Mutating a minibinder against an actinomycete CdiI immunity protein

The target was a CdiI immunity protein domain-containing protein from Actinomycetes, possibly just one domain of it: MDMEKLQYLAQAYFHQDYDLETEEPIQILMEFRDGEPPEAVEELRGAMERVLSSDLREEELAALWLDRAGACYDPRQDGMEMSFWFRRMLDTLL

The starting design was a 66-residue minibinder: SRILTKKEAIQAIYKAFVKEGLAQFADDFVDLIKDQIPKYIDENDLIKIYNANSPGHIKEMKKLLQ

The predicted pose of the binder on its target:
């Protein structure tokens, strides 16, 4: 699985200071969508589609997002399932 | 020249570090310099802070601020 765009999103946008002036984590993805080249947004959407079409358990999705991609935001702290977070991200990239 | 908020400046730094393949150093670099970044900063002043403290990779930061 090509992790390049998911890693870029996680490391550049969901870094340790991601919540400095941001109230809702999904707004950070909107910054990516609105500020990055259309081809980068398309590649990220494709990666998220591949993740969601994989037969991954919640713990595997968490490891993918937090450990492999390197995001500092854990959706589970907000009571959110990882699959719901990935679905919400995918839906935001339409 | 463009005026950035502190959030925008920090975001530009993270993007530059990740694009240069220096993601593992980004947190420490931001921690080192974020107290030098005012609420609003001119892009040229941000470049000066970045270059003074960077590992010698300024190309991506200049590209992001264009």
């Amino acid at each position: 699985m090509d992790m390049e765009k998911l890693q870029y999103l996680a490391q550049a946008y969901f870094h340790q200071d991601y919540d400095l002036e941001t109230e809702e984590p999904i707004q950070i993805l909107m910054e990516f969508r609105d500020g990055e080249p259309p081809e980068a947004v398309e590649e990220l959407r494709g990666a998220m589609e591949r993740v969601l079409s994989s037969d991954l358990r919640e713990e595997e999705l968490a490891a993918l997002w937090l450990d492999r991609a390197g995001a500092c935001y854990d959706p589970r702290q907000d009571g959110m399932e990882m699959s719901f977070w990935f679905r919400r991200m995918l839906d935001t990239l339409l | 020249s463009r005026i950035l908020t502190k959030k925008e400046a920090i975001q530009a730094i993270y993007k530059a570090f990740v694009k240069e393949g220096l993601a593992q150093f980004a947190d420490d670099f931001v921690d080192l310099i974020k107290d030098q970044i005012p609420k609003y900063i001119d892009e040229n002043d941000l470049i000066k802070i970045y270059n003074a403290n960077s590992p010698g990779h300024i190309k991506e930061m200049k590209k992001l601020l264009q």

The site comprised target Tyr8, Gln11, Ala12, Tyr13 and Glu31 in helices, plus His15, Gln16, Asp17, Leu20, Glu21 and Glu36 in loops, a mix of aromatic, polar and acidic surfaces. The binder met it with its first two helices, forming salt bridges from Lys7, Lys15 and Lys34 to target Glu31, Glu36 and Asp17, respectively. Both chains had a Gln11, and every mutation below refers to the binder. All structures and binding changes were computed predictions, not lab measurements.

1. Gln11Val + Tyr14Leu gave a large predicted loss against the starting design. In helix 1, binder Gln11 had hydrogen-bonded to the backbone of target Ala12 and rested against target Tyr13, while binder Tyr14 covered target Ala12 and His15. The variant could not be placed reliably. Losing the amide, the aromatic ring or both may have been responsible.

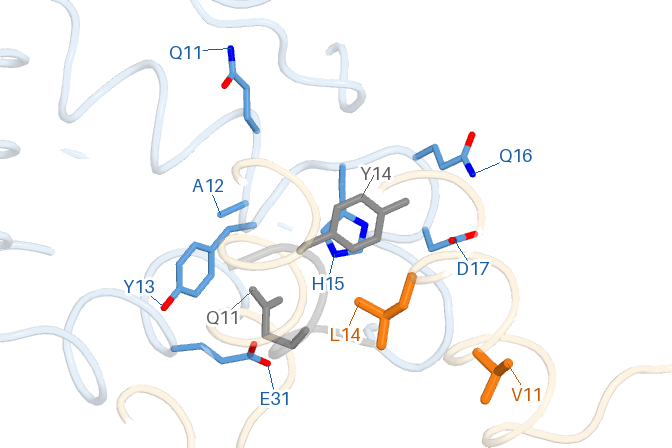
Gln11Val + Tyr14Leu laid onto the earlier pose, with old side chains gray, new ones orange and target residues, including Ala12, Tyr13 and His15, blue. Here and below, any dashes link polar atoms that lie close in one sampled model; a bond that most other predictions lack is treated as absent in the text.

2. Ile10Gly + Lys19Tyr was expected to reduce affinity sharply. Binder Ile10 had only grazed target His15 and Leu20, and binder Lys19 had lain against target Tyr8. No dependable binding mode remained. Glycine may have destabilized helix 1, or tyrosine may have fitted poorly where a flexible cation had been, but the round could not separate the two.

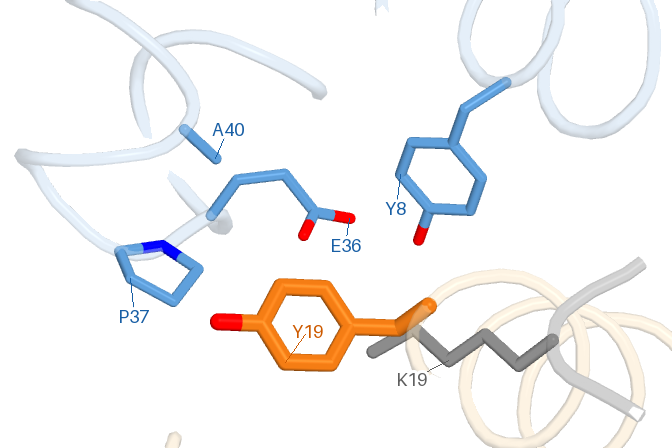
Lys19Tyr beside target Tyr8, Glu36 and Pro37.

3. Gln11Phe alone produced a large predicted loss, leaving the binder's placement uncertain. A phenyl ring cannot reproduce glutamine's hydrogen bond to the target Ala12 backbone, and it was probably too bulky for the space beside target Tyr13.

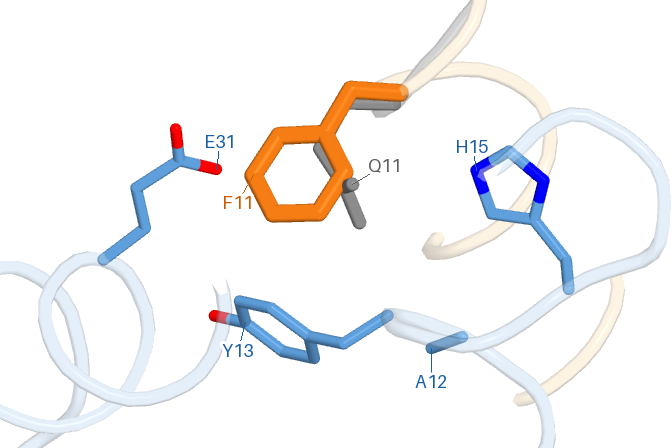
Gln11Phe among target Ala12, Tyr13, His15 and Glu31.

4. With Gln11Ile, affinity was expected to fall. Isoleucine kept the contact with target Tyr13 but gave up the backbone hydrogen bond, suggesting that nonpolar contact alone was not enough here. Elsewhere, binder Lys6 reached target Leu20 and binder Lys15 reached target Tyr8, while binder Glu8 came near the similarly charged target Glu31.

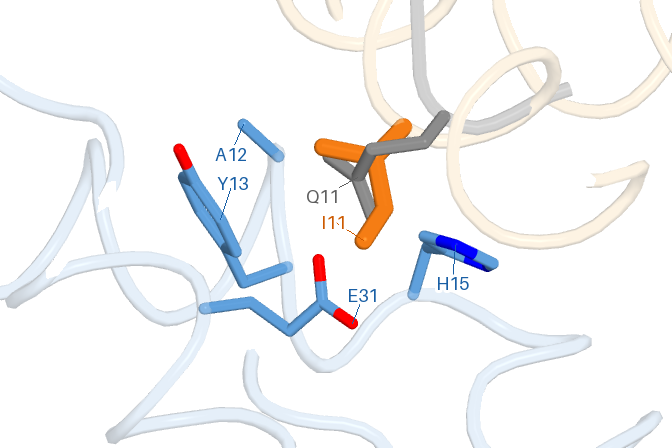
Gln11Ile with target Ala12, Tyr13, His15 and Glu31.

5. Tyr14Arg brought a large predicted loss, and no convincing complex emerged. The binder's tyrosine had offered a broad, rigid face to target Ala12 and His15, which a flexible, charged side chain presumably could not replace.

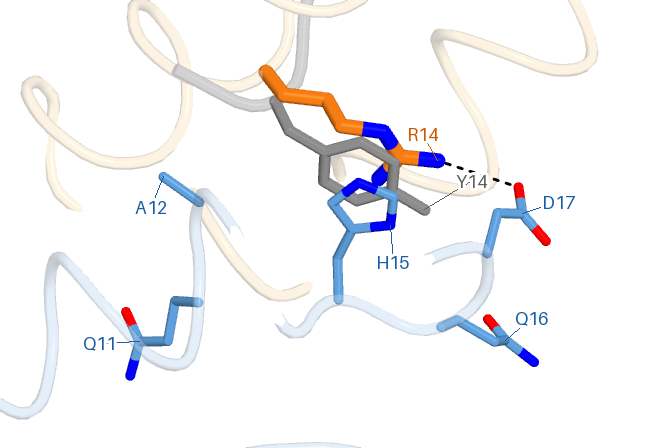
Tyr14Arg near target Ala12, His15 and Asp17.

6. Ala23Asp, in helix 2, was expected to reduce affinity. Both side chains sat against target Gln11, so the contacts did not explain the difference. One possibility is the cost of stripping water from a carboxylate that had no positive partner.

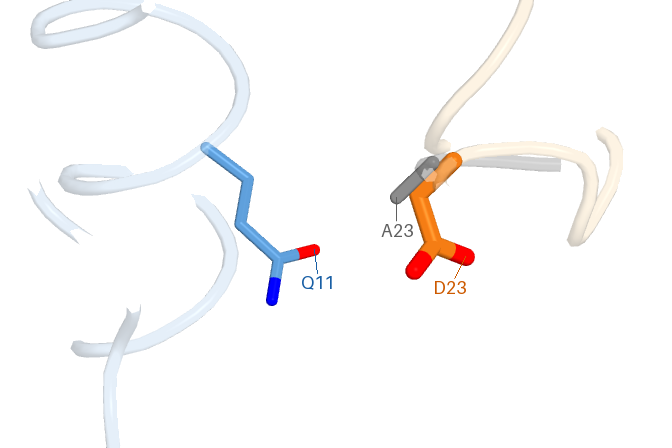
Ala23Asp next to target Gln11.

7. Asp27Glu left predicted affinity about the same. The longer acid still leaned on target Gln16. Binder Gln11 added a hydrogen bond to target His15 and binder Tyr14 touched target Asp17, but these brought no clear benefit, and the starting design remained the running best.

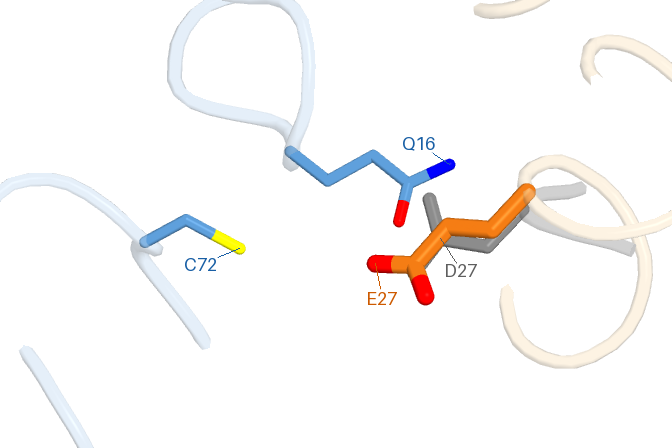
Asp27Glu with target Gln16 and Cys72.

8. Gln11Leu + Tyr14Phe was a large predicted loss, with no trustworthy docked arrangement. The pair roughly preserved size while removing the amide that had bonded to target Ala12 and the hydroxyl of the ring beside target His15. That pointed to a need for polar groups, without showing which mattered more.

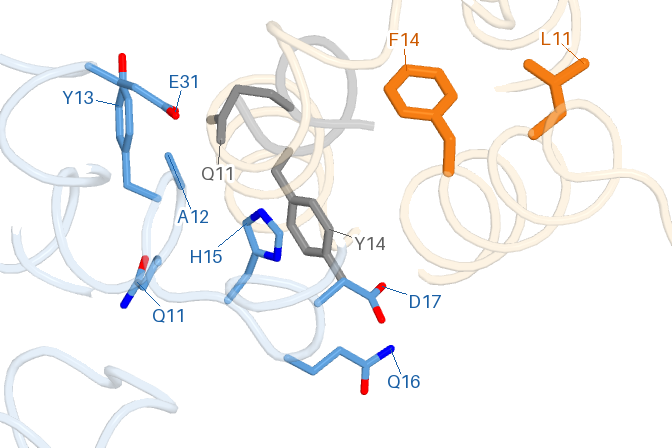
Gln11Leu + Tyr14Phe laid onto the earlier pose, near target Ala12, Tyr13, His15 and Asp17.

9. Ile13Val + Ala16Ser was predicted to be neutral and was not kept. Although both positions belonged to helix 1, neither made a lasting contact with the target before or after, which probably explains why these modest changes were tolerated.

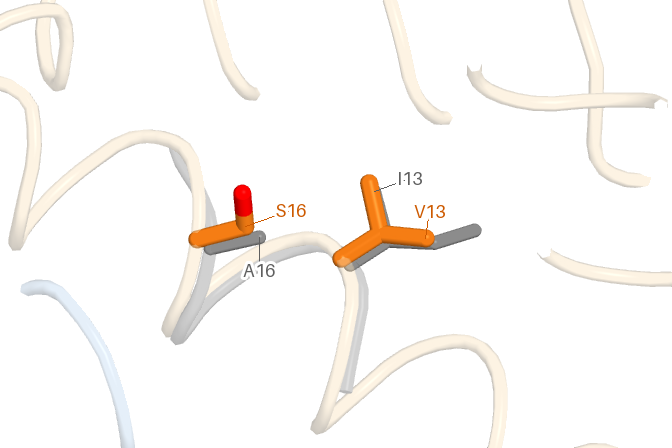
Ile13Val + Ala16Ser, with no target residue close enough to draw.

10. Asp27Ser was expected to enhance affinity and became the running best. Serine stayed against target Gln16 and added a hydrogen bond to it, although binder Lys34 lost its salt bridge to target Asp17. Binder Gln11 and Tyr14 gained the same contacts as in neutral round 7, so those were unlikely to be the whole explanation. More plausibly, a small, uncharged polar group suited this spot near an acidic loop.

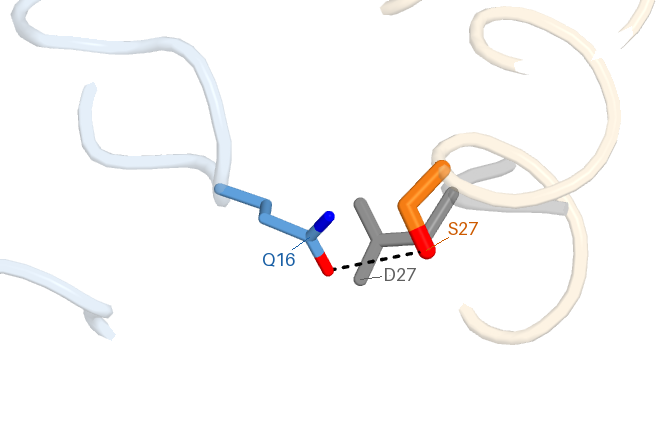
Asp27Ser beside target Gln16.

11. Lys15Gly, made on the Ser27 design, caused a large predicted loss. The lysine had lain along target Tyr13 and paired with target Glu36, whereas glycine scarcely reached target Tyr8 and Ala12. Binder Gln11 also lost both its hydrogen bonds. Removing the side chain, and perhaps loosening the helix, seemed to unsettle the neighboring interface.

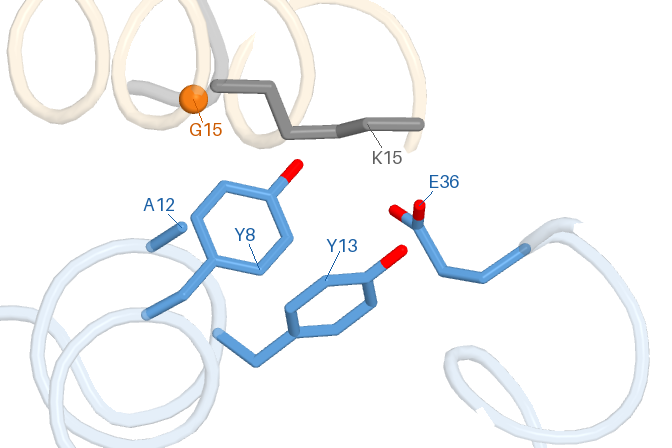
Lys15Gly among target Tyr8, Ala12, Tyr13 and Glu36.

12. Lys62Glu made no appreciable difference to predicted affinity and was not carried forward. This helix 4 position had no persistent target contact with either charge, consistent with the reversal going unnoticed at the interface.

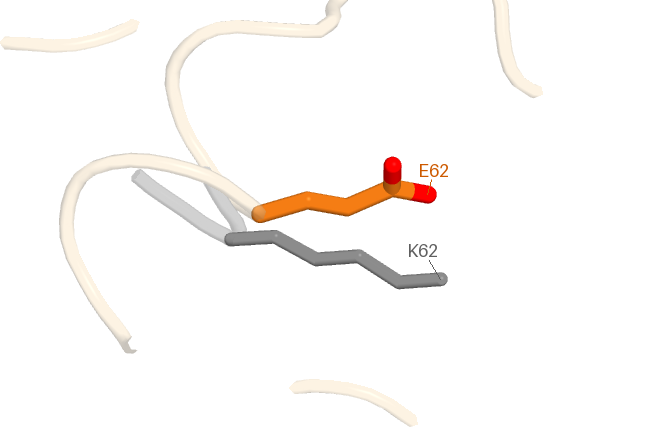
Lys62Glu, with no target residue within drawing distance.

13. Ile10Tyr + Gln11Met was expected to reduce affinity greatly. The tyrosine made fuller contact with target Asp17 and Leu20 than isoleucine had, and methionine still touched target Tyr13, but the hydrogen bonds to target Ala12 and His15 disappeared. New contacts from binder Lys6 and Lys15 did not compensate. Losing glutamine fitted the earlier pattern, though the tyrosine could also have contributed.

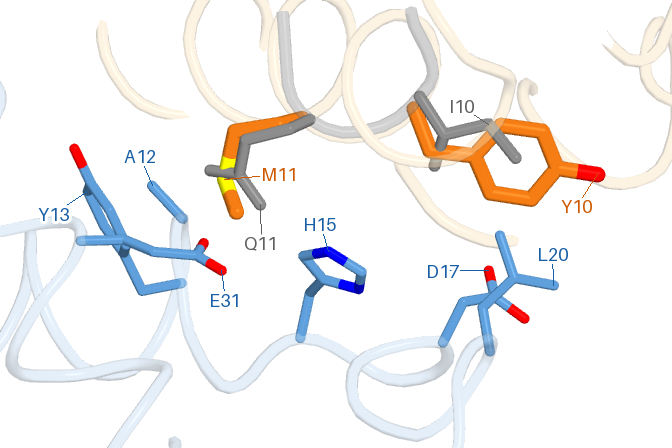
Ile10Tyr + Gln11Met with target Ala12, Tyr13, His15, Asp17 and Leu20.

14. Tyr14His led to a large predicted loss. In the running best, binder Tyr14 lay against target His15 and Asp17 and hydrogen-bonded to the latter. Histidine retained that bond and the His15 contact but no longer packed against Asp17, while binder Ser27 gained a bond to that aspartate. The larger ring's coverage apparently mattered beyond hydrogen bonding.

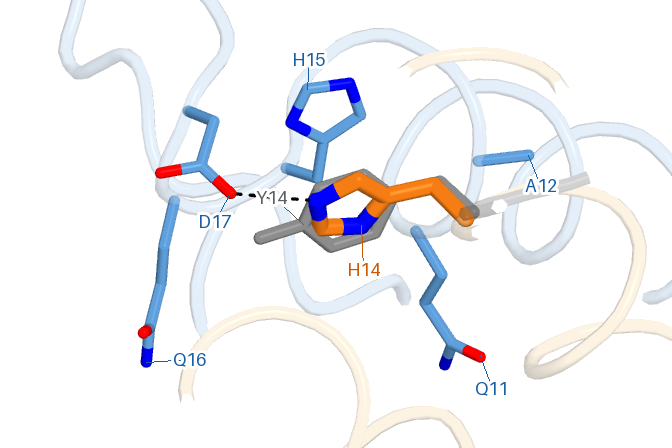
Tyr14His near target His15, Gln16 and Asp17.

15. Tyr14Arg, now tested alongside Ser27, was again a large predicted loss. This time arginine could be placed, touching target His15 and forming a salt bridge with target Asp17. However, binder Gln11 lost its contact with target Tyr13 and its bond to His15. An attractive charge pair seemed a poor trade for the fit that tyrosine provided.

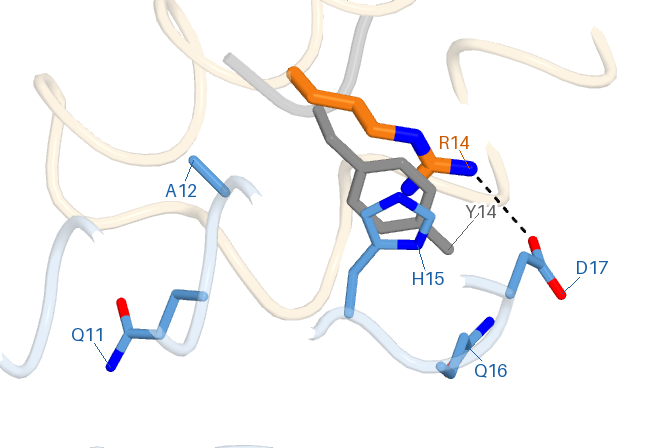
Tyr14Arg with target Ala12, His15, Gln16 and Asp17.

16. For Lys15Asp + Val18Leu, the predicted loss was large and the binding mode unresolved. Aspartate put a negative charge where lysine had paired with target Glu36, and leucine enlarged a side chain nestled among target Tyr8, Gln11 and Ala12. Repulsion and crowding were both plausible, but neither was tested alone.

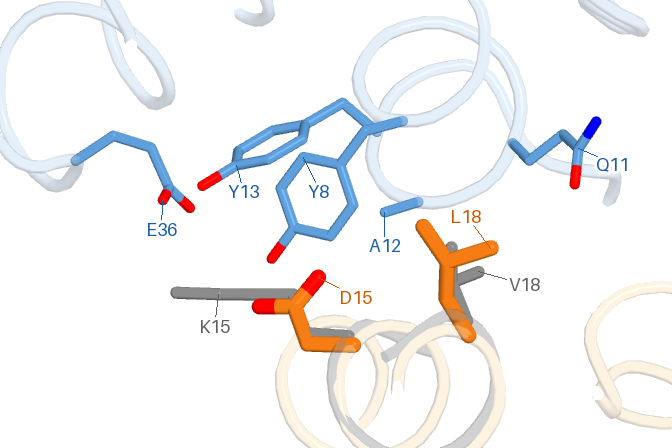
Lys15Asp + Val18Leu among target Tyr8, Gln11, Ala12, Tyr13 and Glu36.

17. Ser27Leu was expected to reduce affinity substantially. Leucine still touched target Gln16 but could not hydrogen-bond to it. Since leucine is also uncharged, removing the acid was probably not the only merit of serine, whose small size or polarity likely counted too.

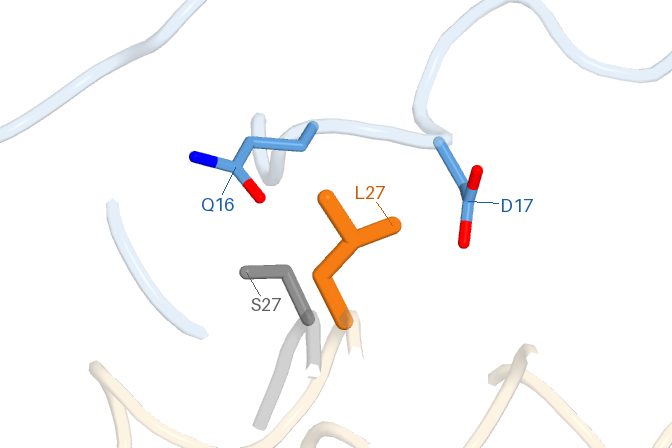
Ser27Leu beside target Gln16 and Asp17.

18. Lys15Leu + Lys19Arg gave a predicted gain and became the running best, with Ser27 retained. Leucine kept the contact with target Tyr13, while arginine took over the salt bridge to target Glu36 and added a hydrogen bond to target Tyr8, against which it still lay. Binder Asp31 regained its bond to target Gln16, and binder Lys34 its bridge to target Asp17. Binder Gln11 no longer touched Tyr13, and Ser27 lost its hydrogen bond. The two mutations appeared to divide the old Lys15's packing and charge roles, though neither could be credited alone.

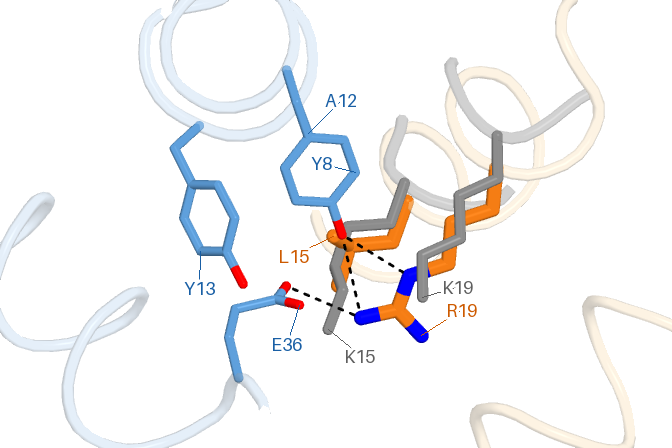
Lys15Leu + Lys19Arg with target Tyr8, Ala12, Tyr13 and Glu36.

19. Arg19Glu resulted in a large predicted loss, and the binder no longer docked convincingly. Arginine had engaged both target Tyr8 and Glu36. Glutamate probably repelled Glu36 instead, and binder Leu15 offered no positive charge to make up for it.

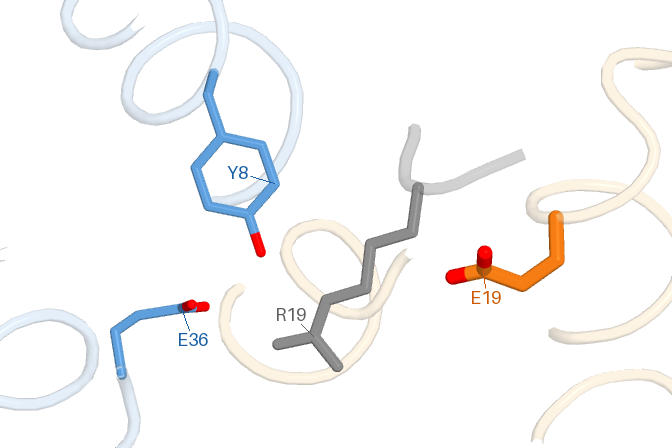
Arg19Glu laid onto the earlier pose, beside target Tyr8 and Glu36.

The best design overall came from round 18 and carried Lys15Leu + Lys19Arg + Asp27Ser: SRILTKKEAIQAIYLAFVREGLAQFASDFVDLIKDQIPKYIDENDLIKIYNANSPGHIKEMKKLLQ

Its interface was modelled with confidence, and it represented a large predicted gain over the start.

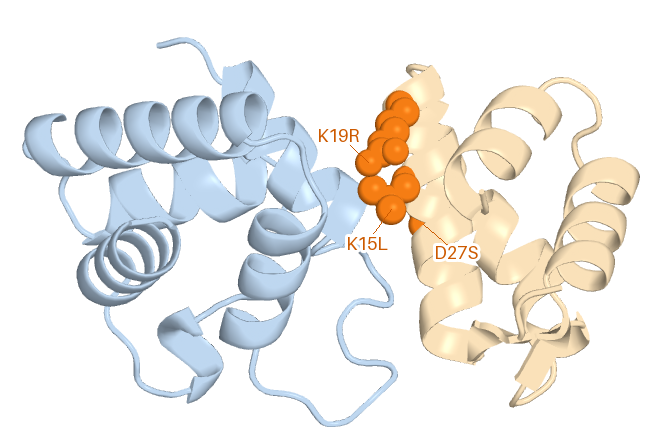
The whole final complex, with the target pale blue, the binder pale orange and the side chains that differ from the start as orange spheres.

Against this target, the predictions favored a first helix carrying glutamine at position 11, to hydrogen-bond with the target Ala12 backbone and His15, and tyrosine at 14, to cover target His15 and Asp17. They preferred leucine at 15 against target Tyr13 when combined with arginine at 19 for target Tyr8 and Glu36. Binder Val18 filled the space by target Tyr8, Gln11 and Ala12, binder Lys7 paired with target Glu23 and Glu31, and binder Asp31 and Lys34 met target Gln16 and Asp17, although none of these four was tested alone. On helix 2, alanine was favored over aspartate at 23, and small, polar serine did best at 27.

The predictions argued against hydrophobic replacements at binder position 11, histidine or arginine at 14, glycine at 15, acids at 19 or 23, and leucine at 27. The mutations tried away from the interface offered no predicted benefit.